# Stepwise changes to a nanobody against a YlbF family regulator

The target is a YlbF family regulator from a Syntrophomonadaceae bacterium.

Target sequence: MERDAIISLAFALGGHIAESEELKKFKAKRDAAMNDPAAFELISKFEEVRNKAVEQMQAGEELSEEQQNELHAIEDAMYASPVVMDMVNAQEKFNNMMSAIYYAIDQAVNGGSGCEGGCGSCGSGCC

Starting nanobody, numbered sequentially: QVQLVESGGGLVQAGGSLRLSCTASGYSRSFSTMAWYRQAPGKERELVAAITRDGTTNYADSVKGRFTISRDNTKNTVSLQMDSLKPEDTAVYYCNAEYTSLISGEKISFWGQGTQVTVSS

The predicted pose of the binder on its target:
Amino acid sequence: MERDAIISLAFALGGHIAESEELKKFKAKRDAAMNDPAAFELISKFEEVRNKAVEQMQAGEELSEEQQNELHAIEDAMYASPVVMDMVNAQEKFNNMMSAIYYAIDQAVNGGSGCEGGCGSCGSGCC
Amino acid sequence: QVQLVESGGGLVQAGGSLRLSCTASGYSRSFSTMAWYRQAPGKERELVAAITRDGTTNYADSVKGRFTISRDNTKNTVSLQMDSLKPEDTAVYYCNAEYTSLISGEKISFWGQGTQVTVSS
């Protein structure tokens, strides 16, 4: 198959992903959360506190018990918000679909084998 | 210093079992996907198993039915139960936590130092 034809199939796949139930639900739930002032504020605060914690961890710093308790409190509030949790769950489902797609592509490029390390007996239907 | 700490590796005979554990210090329920990867000498690091915050799992075909991933979100701990071990499972096993921004979708990965698993036959 010619290179240009392969790239055309990639665009077609992208079009199907764009119309998937998973992406449509994620976009809808994200829009609902961004248009809900309480949900938006909670998500923004979580991202701020979480990003600070991530920066500290990447720098080799420990998080204080107070910082950990702050993150717990914010996450508890998020778990109590149906609007926020709808968005979180929809994002996870979309990410899982994308991971499965990337895995399928990787398997196809590597000869379609699901077997690991010198299986030797891997024929049609093995693994 | 390291924010992901693996334990439970070691030497085991083929057909045996090991349980790996990894704790992400600092934060539980951080809306991350946690995973185990492995790297055998001379090979690329490969996904072994992943588990989402809500418990959805993915496994490499080579370990399905033999390995079980689980997590405890209150302790931010992920475990990998490895049964029916084979010599080809010999590798350094790495714990991974991937955080996804709810706003931008950007991903940040943290990796553990790795724990050696050696399966002799």

All structures and outcomes here are computed predictions, and none has been confirmed by experiment.

## 1. Y27I

Y27, in the binder's CDR1, only grazes target H72. With isoleucine, predicted affinity is essentially unchanged. I27 rests against target M57, while binder E44 comes near the similarly charged target E116, so a small gain and a small cost may cancel.

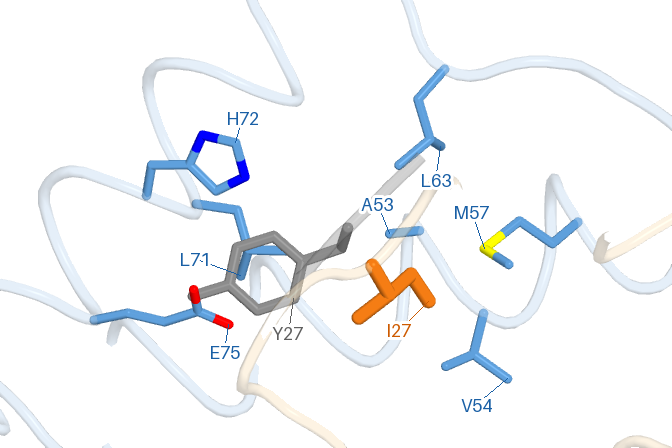
Y27I near target M57 and H72, with the old side chain gray, the new one orange and target residues blue. Dashes in these pictures mark polar contacts in a single prediction; the discussion ignores those that don't recur across predictions.

## 2. S30N

CDR1 residue S30 lightly contacts target F46 and E75. The asparagine variant ranks lower. It cannot be placed reliably on the target, so no contacts explain the result, and the starting design remains the incumbent.

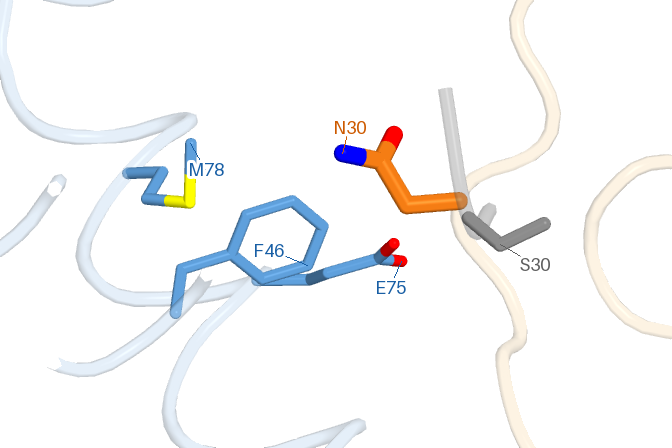
S30N, overlaid on the earlier pose, beside target F46, E75 and M78.

## 3. T100S

T100, in CDR3, brushes target R50, Q91 and N95. Serine is disfavored by the calculation. S100 hydrogen-bonds to target N95, but the binder moves, and its I103 leaves target I43 as its L102 settles against target E47. The new bond apparently does not offset this rearrangement.

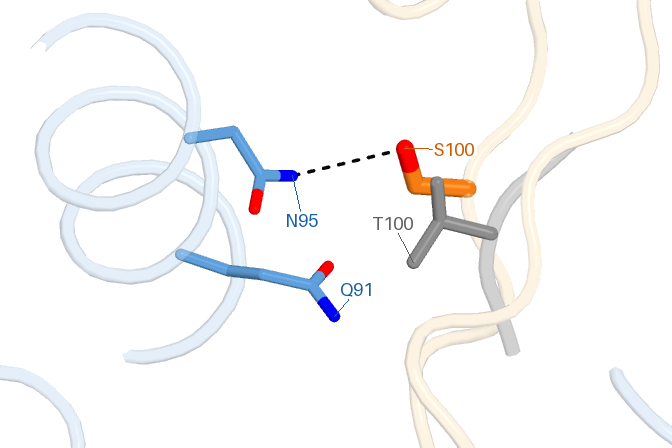
T100S with target Q91 and N95.

## 4. G26Y/T33A/T100I

In CDR1, G26 skims target L63 and Q68, and T33 has no persistent partner; T100 makes the light contacts just described. The variant ranks level with the incumbent, which is kept. In an altered pose, Y26 lies against target M57, L63, Q68 and L71, I100 meets target N95, and A33 remains unengaged. Binder Q3 also bonds to the backbone of target M57. Why these additions bring no net gain is unclear.

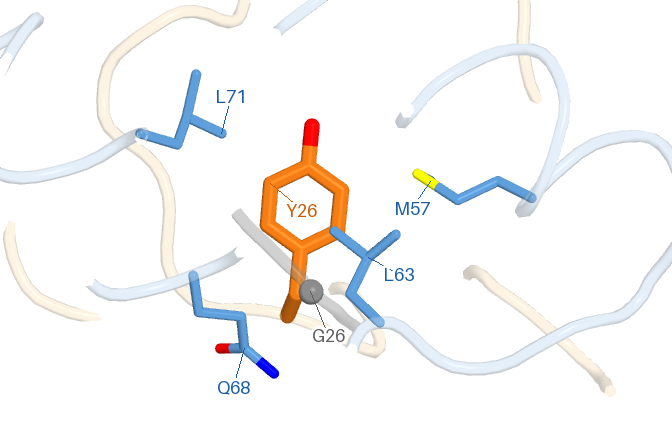
G26Y among target M57, L63, Q68 and L71.

## 5. R29K/T100V/K107N

CDR1 residue R29 forms a salt bridge with target D76, while T100 and K107 of CDR3 both graze target N95. By the model, this variant is far less likely to bind. No dependable pose emerges, and the loss cannot be assigned to any one change.

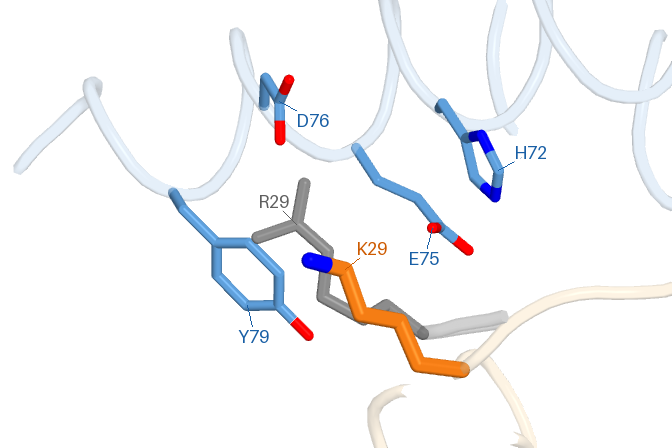
R29K near target H72, E75, D76 and Y79.

## 6. G26Y/R29K

This step pairs changes at G26, which skims target L63 and Q68, and R29, which bridges to target D76. Predicted affinity increases, and the variant becomes the incumbent. The binder resettles with Y26 against target L71, H72 and E75, its hydroxyl able to supply the new hydrogen bond to E75. Binder Y27 gains target A53 and L63 and a backbone bond to target R50, while binder L102 leaves target F46. Since K29 has no lasting partner, the tyrosine is the likelier contributor, although neither change is tested alone.

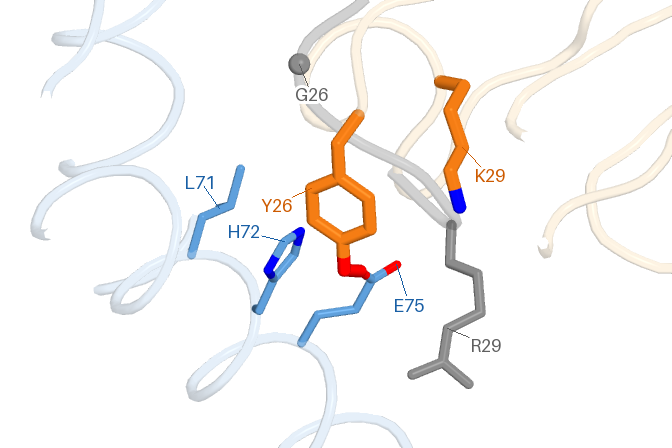
G26Y/R29K by target L71, H72 and E75, with the old binder overlaid on the new pose.

## 7. S28V/K29R/D54G

In CDR1, S28 brushes target R50 and K29 is unengaged; in CDR2, D54 sits near another acid, target E92. The variant ranks higher, and all three changes are carried forward. V28 still only brushes target R50, the restored R29 forms a salt bridge with target E75, and the G54 backbone hydrogen-bonds to target E92. Relieved repulsion and the new charge pair may both help.

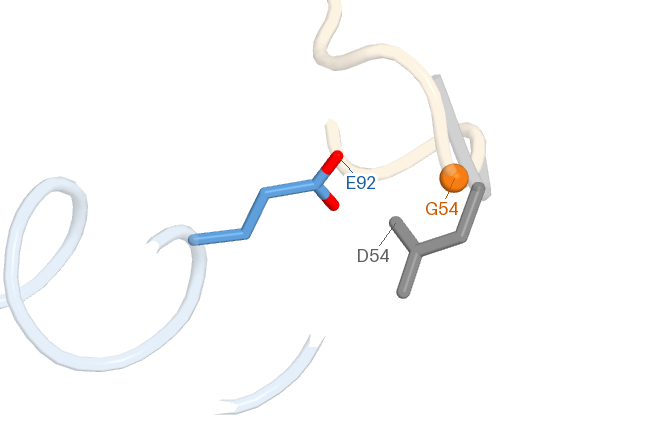
D54G beside target E92.

## 8. S30G/R53K

In the incumbent, S30 lies against target F46 and hydrogen-bonds to E75. CDR2 residue R53 contacts target V88, hydrogen-bonds to N89 and forms a salt bridge with E92. Predicted affinity decreases sharply. The binder moves, leaving G30 grazing target Y79 and K53 resting against it, while binder Y26 loses target E75. Glycine lacks the hydroxyl, and lysine, though positive, probably cannot reproduce arginine's spread of hydrogen bonds.

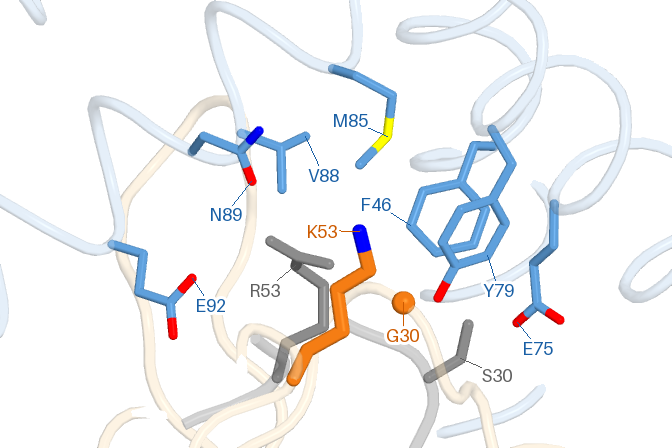
S30G/R53K with target F46, E75, Y79, N89 and E92.

## 9. Y99F

CDR3 residue Y99 contacts target F46, E47 and R50 and hydrogen-bonds to E47. With phenylalanine, predicted affinity is lower. F99 retains only R50, and contacts from binder T100 to target Q91 and binder D61 to target Y103 also disappear. Because only a hydroxyl is removed, its bond to E47 probably holds the ring in place.

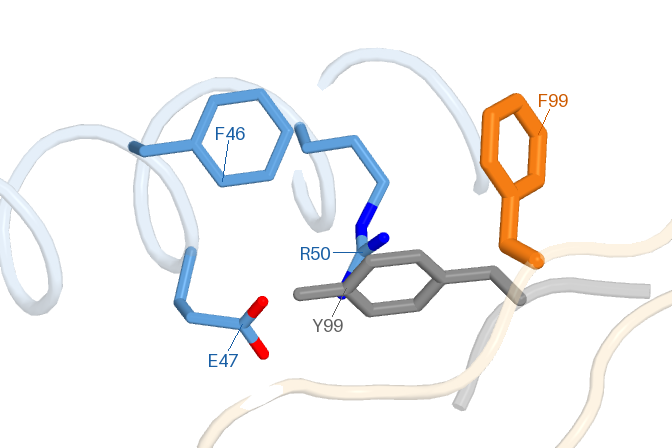
Y99F with target F46, E47 and R50.

## 10. F31M/T100V

F31, in CDR1, nestles among target F46, E75, M78, Y79, M85 and V88, and T100 rests against target Q91. The calculation disfavors the pair. M31 keeps only target F46 and Y79, and V100 just brushes target Q91 and N95. Flexible methionine likely fills this largely hydrophobic site less well than a ring, though valine may share the cost.

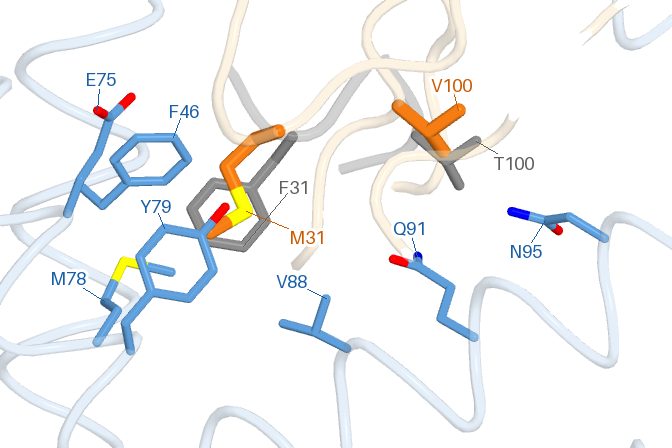
F31M/T100V with target F46, M78, Y79, V88, Q91 and N95.

## 11. R53E/L102R

R53 holds target V88, N89 and E92, while CDR3 residue L102 contacts target I43 and V88 and bonds through its backbone to E47. This variant ranks far lower. In a displaced pose, E53 hydrogen-bonds to target Y79 but approaches the acidic target E75. R102 keeps the backbone bond and engages target M87, V88 and Q91, losing I43. Reversing the charge at binder position 53 is a plausible cause, but is not isolated.

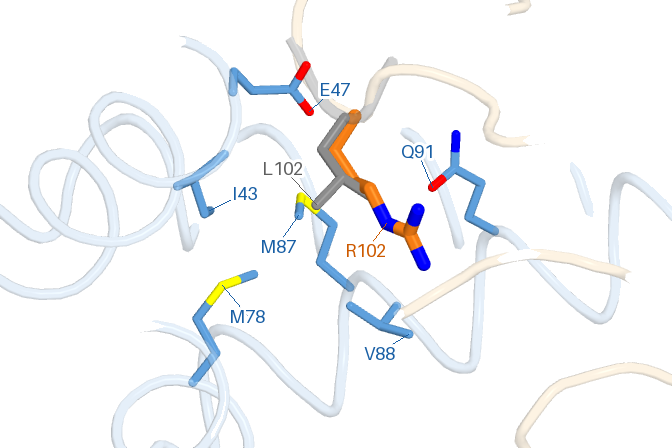
L102R among target I43, E47, M87, V88 and Q91.

## 12. Y26K/I103V

Y26 lies along target L71, H72 and E75, bonding to the last, and CDR3 residue I103 contacts target I43 and E47. The model rates the variant less likely to bind. As the binder repositions, K26 reaches only target Q68, and the shorter V103 keeps target E47 but not I43. Both changes give up nonpolar contact, which may account for the decline.

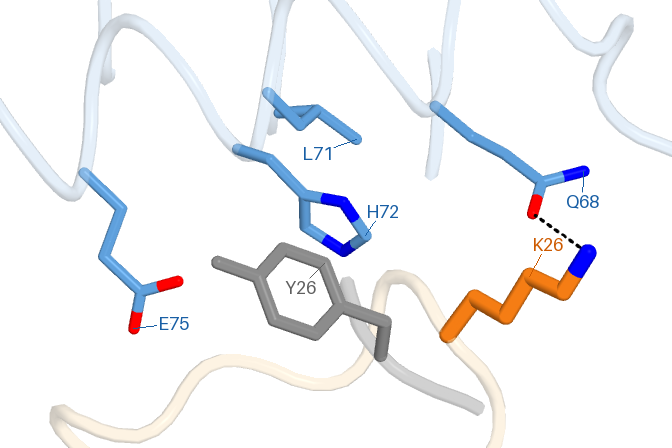
Y26K near target Q68, L71, H72 and E75.

## 13. L102Y

L102 touches target I43 and V88, with a backbone bond to E47. Tyrosine is favored by the calculation and joins the incumbent. Y102 keeps these contacts and adds target M87 and Q91, plus a backbone bond to target R30. The larger ring seems to fill the site better, outweighing the lost bond from binder D61 to target Y103.

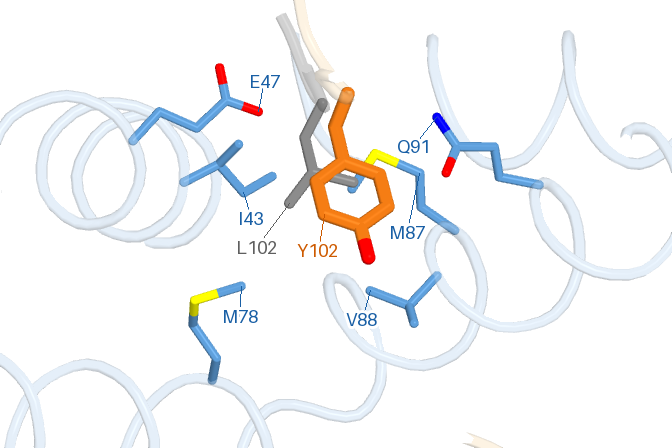
L102Y among target I43, E47, M87, V88 and Q91.

## 14. V28H/G54D

In the incumbent, the backbones of V28 and G54 hydrogen-bond to target R50 and E92, respectively. Predicted affinity is much lower for the variant. H28 has no stable partner, D54 again lies near target E92, and the altered pose pulls binder Y26 from target H72 and E75. Renewed repulsion would agree with step 7, although histidine may also contribute.

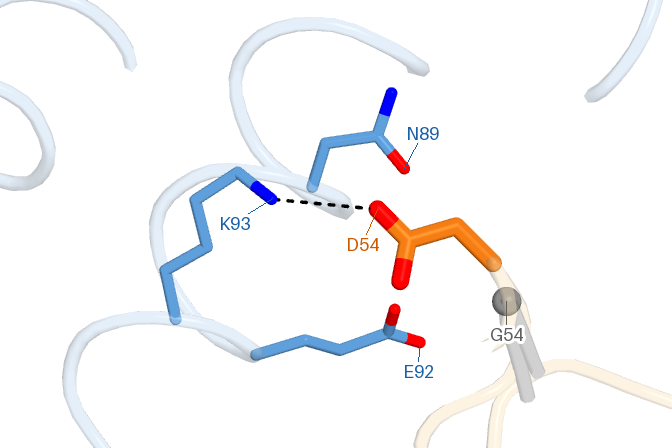
G54D near target N89, E92 and K93.

## 15. Y26G/V28T

Y26 engages target L71, H72 and E75, and V28 makes its backbone bond to target R50. The pair is strongly disfavored by the calculation. G26 merely skims target L63 and Q68, T28 is unengaged, and in the changed pose binder Y27 loses target R50 and L63. The ring at position 26 probably helps seat this part of CDR1.

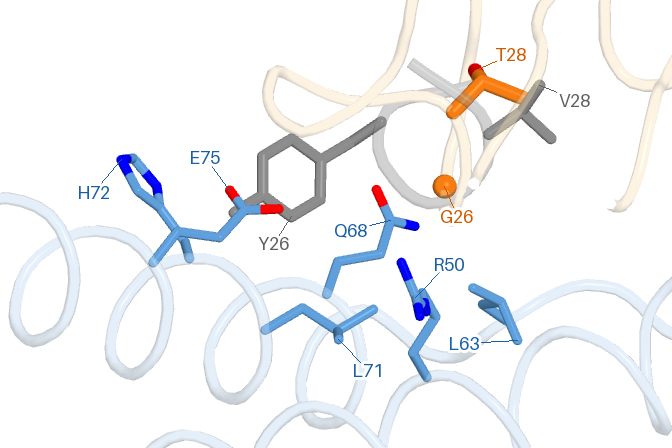
Y26G/V28T with target R50, L63, Q68, L71, H72 and E75.

## 16. V28T/Y102L

V28 bonds to target R50, while Y102 contacts target I43, M87, V88 and Q91, with backbone bonds to R30 and E47. Predicted affinity decreases, so the incumbent stands. T28 only grazes target R50, and L102 gives up target R30, M87 and Q91. This mirrors step 13, though threonine may add to the loss.

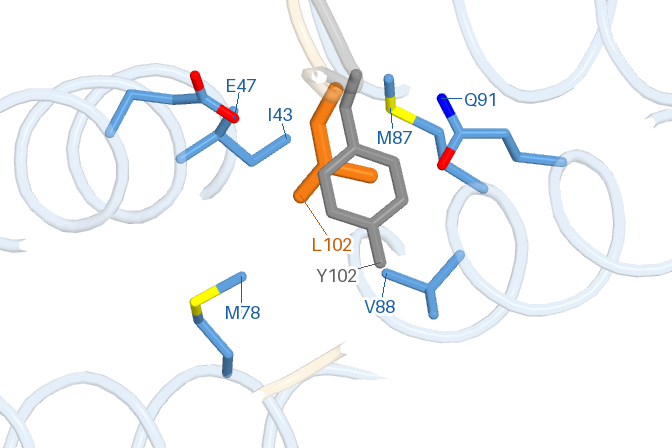
Y102L among target I43, E47, M87, V88 and Q91.

## Final design and preferences of the target

The best design, from step 13, carries G26Y/S28V/D54G/L102Y. It ranks far higher than the start, and its interface is predicted with confidence.

Final sequence: QVQLVESGGGLVQAGGSLRLSCTASYYVRSFSTMAWYRQAPGKERELVAAITRGGTTNYADSVKGRFTISRDNTKNTVSLQMDSLKPEDTAVYYCNAEYTSYISGEKISFWGQGTQVTVSS

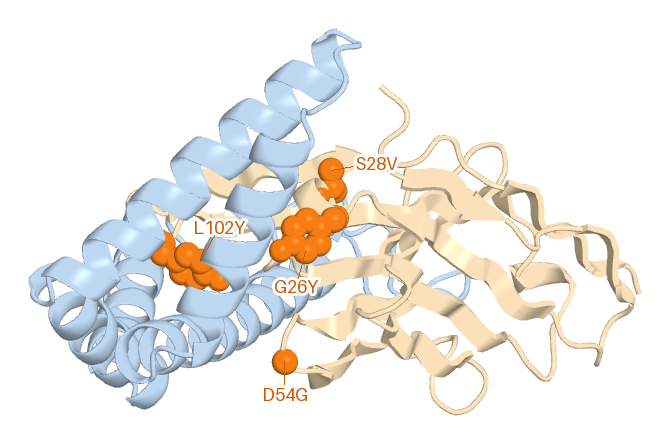
The final complex, with the target pale blue, the binder pale orange and side chains that differ from the start as orange spheres.

The predictions favor aromatic binder residues against the target's helices: Y26 along L71, H72 and E75, F31 among F46, M78, Y79, M85 and V88, and Y102 against I43, M87, V88 and Q91. They also favor polar partners for the target's acids: binder S30 for E75, Y99 for E47, and R53 for E92, with glycine at neighboring position 54. Binder V28 and I103 maintain contact with target R50 and I43, respectively.

Single changes support tyrosine over leucine at binder position 102 and argue against asparagine at 30, phenylalanine at 99 and serine at 100. Less directly, the combined changes suggest avoiding acidic residues at binder positions 53 and 54, lysine at 53, and loss of the rings at 26 and 31.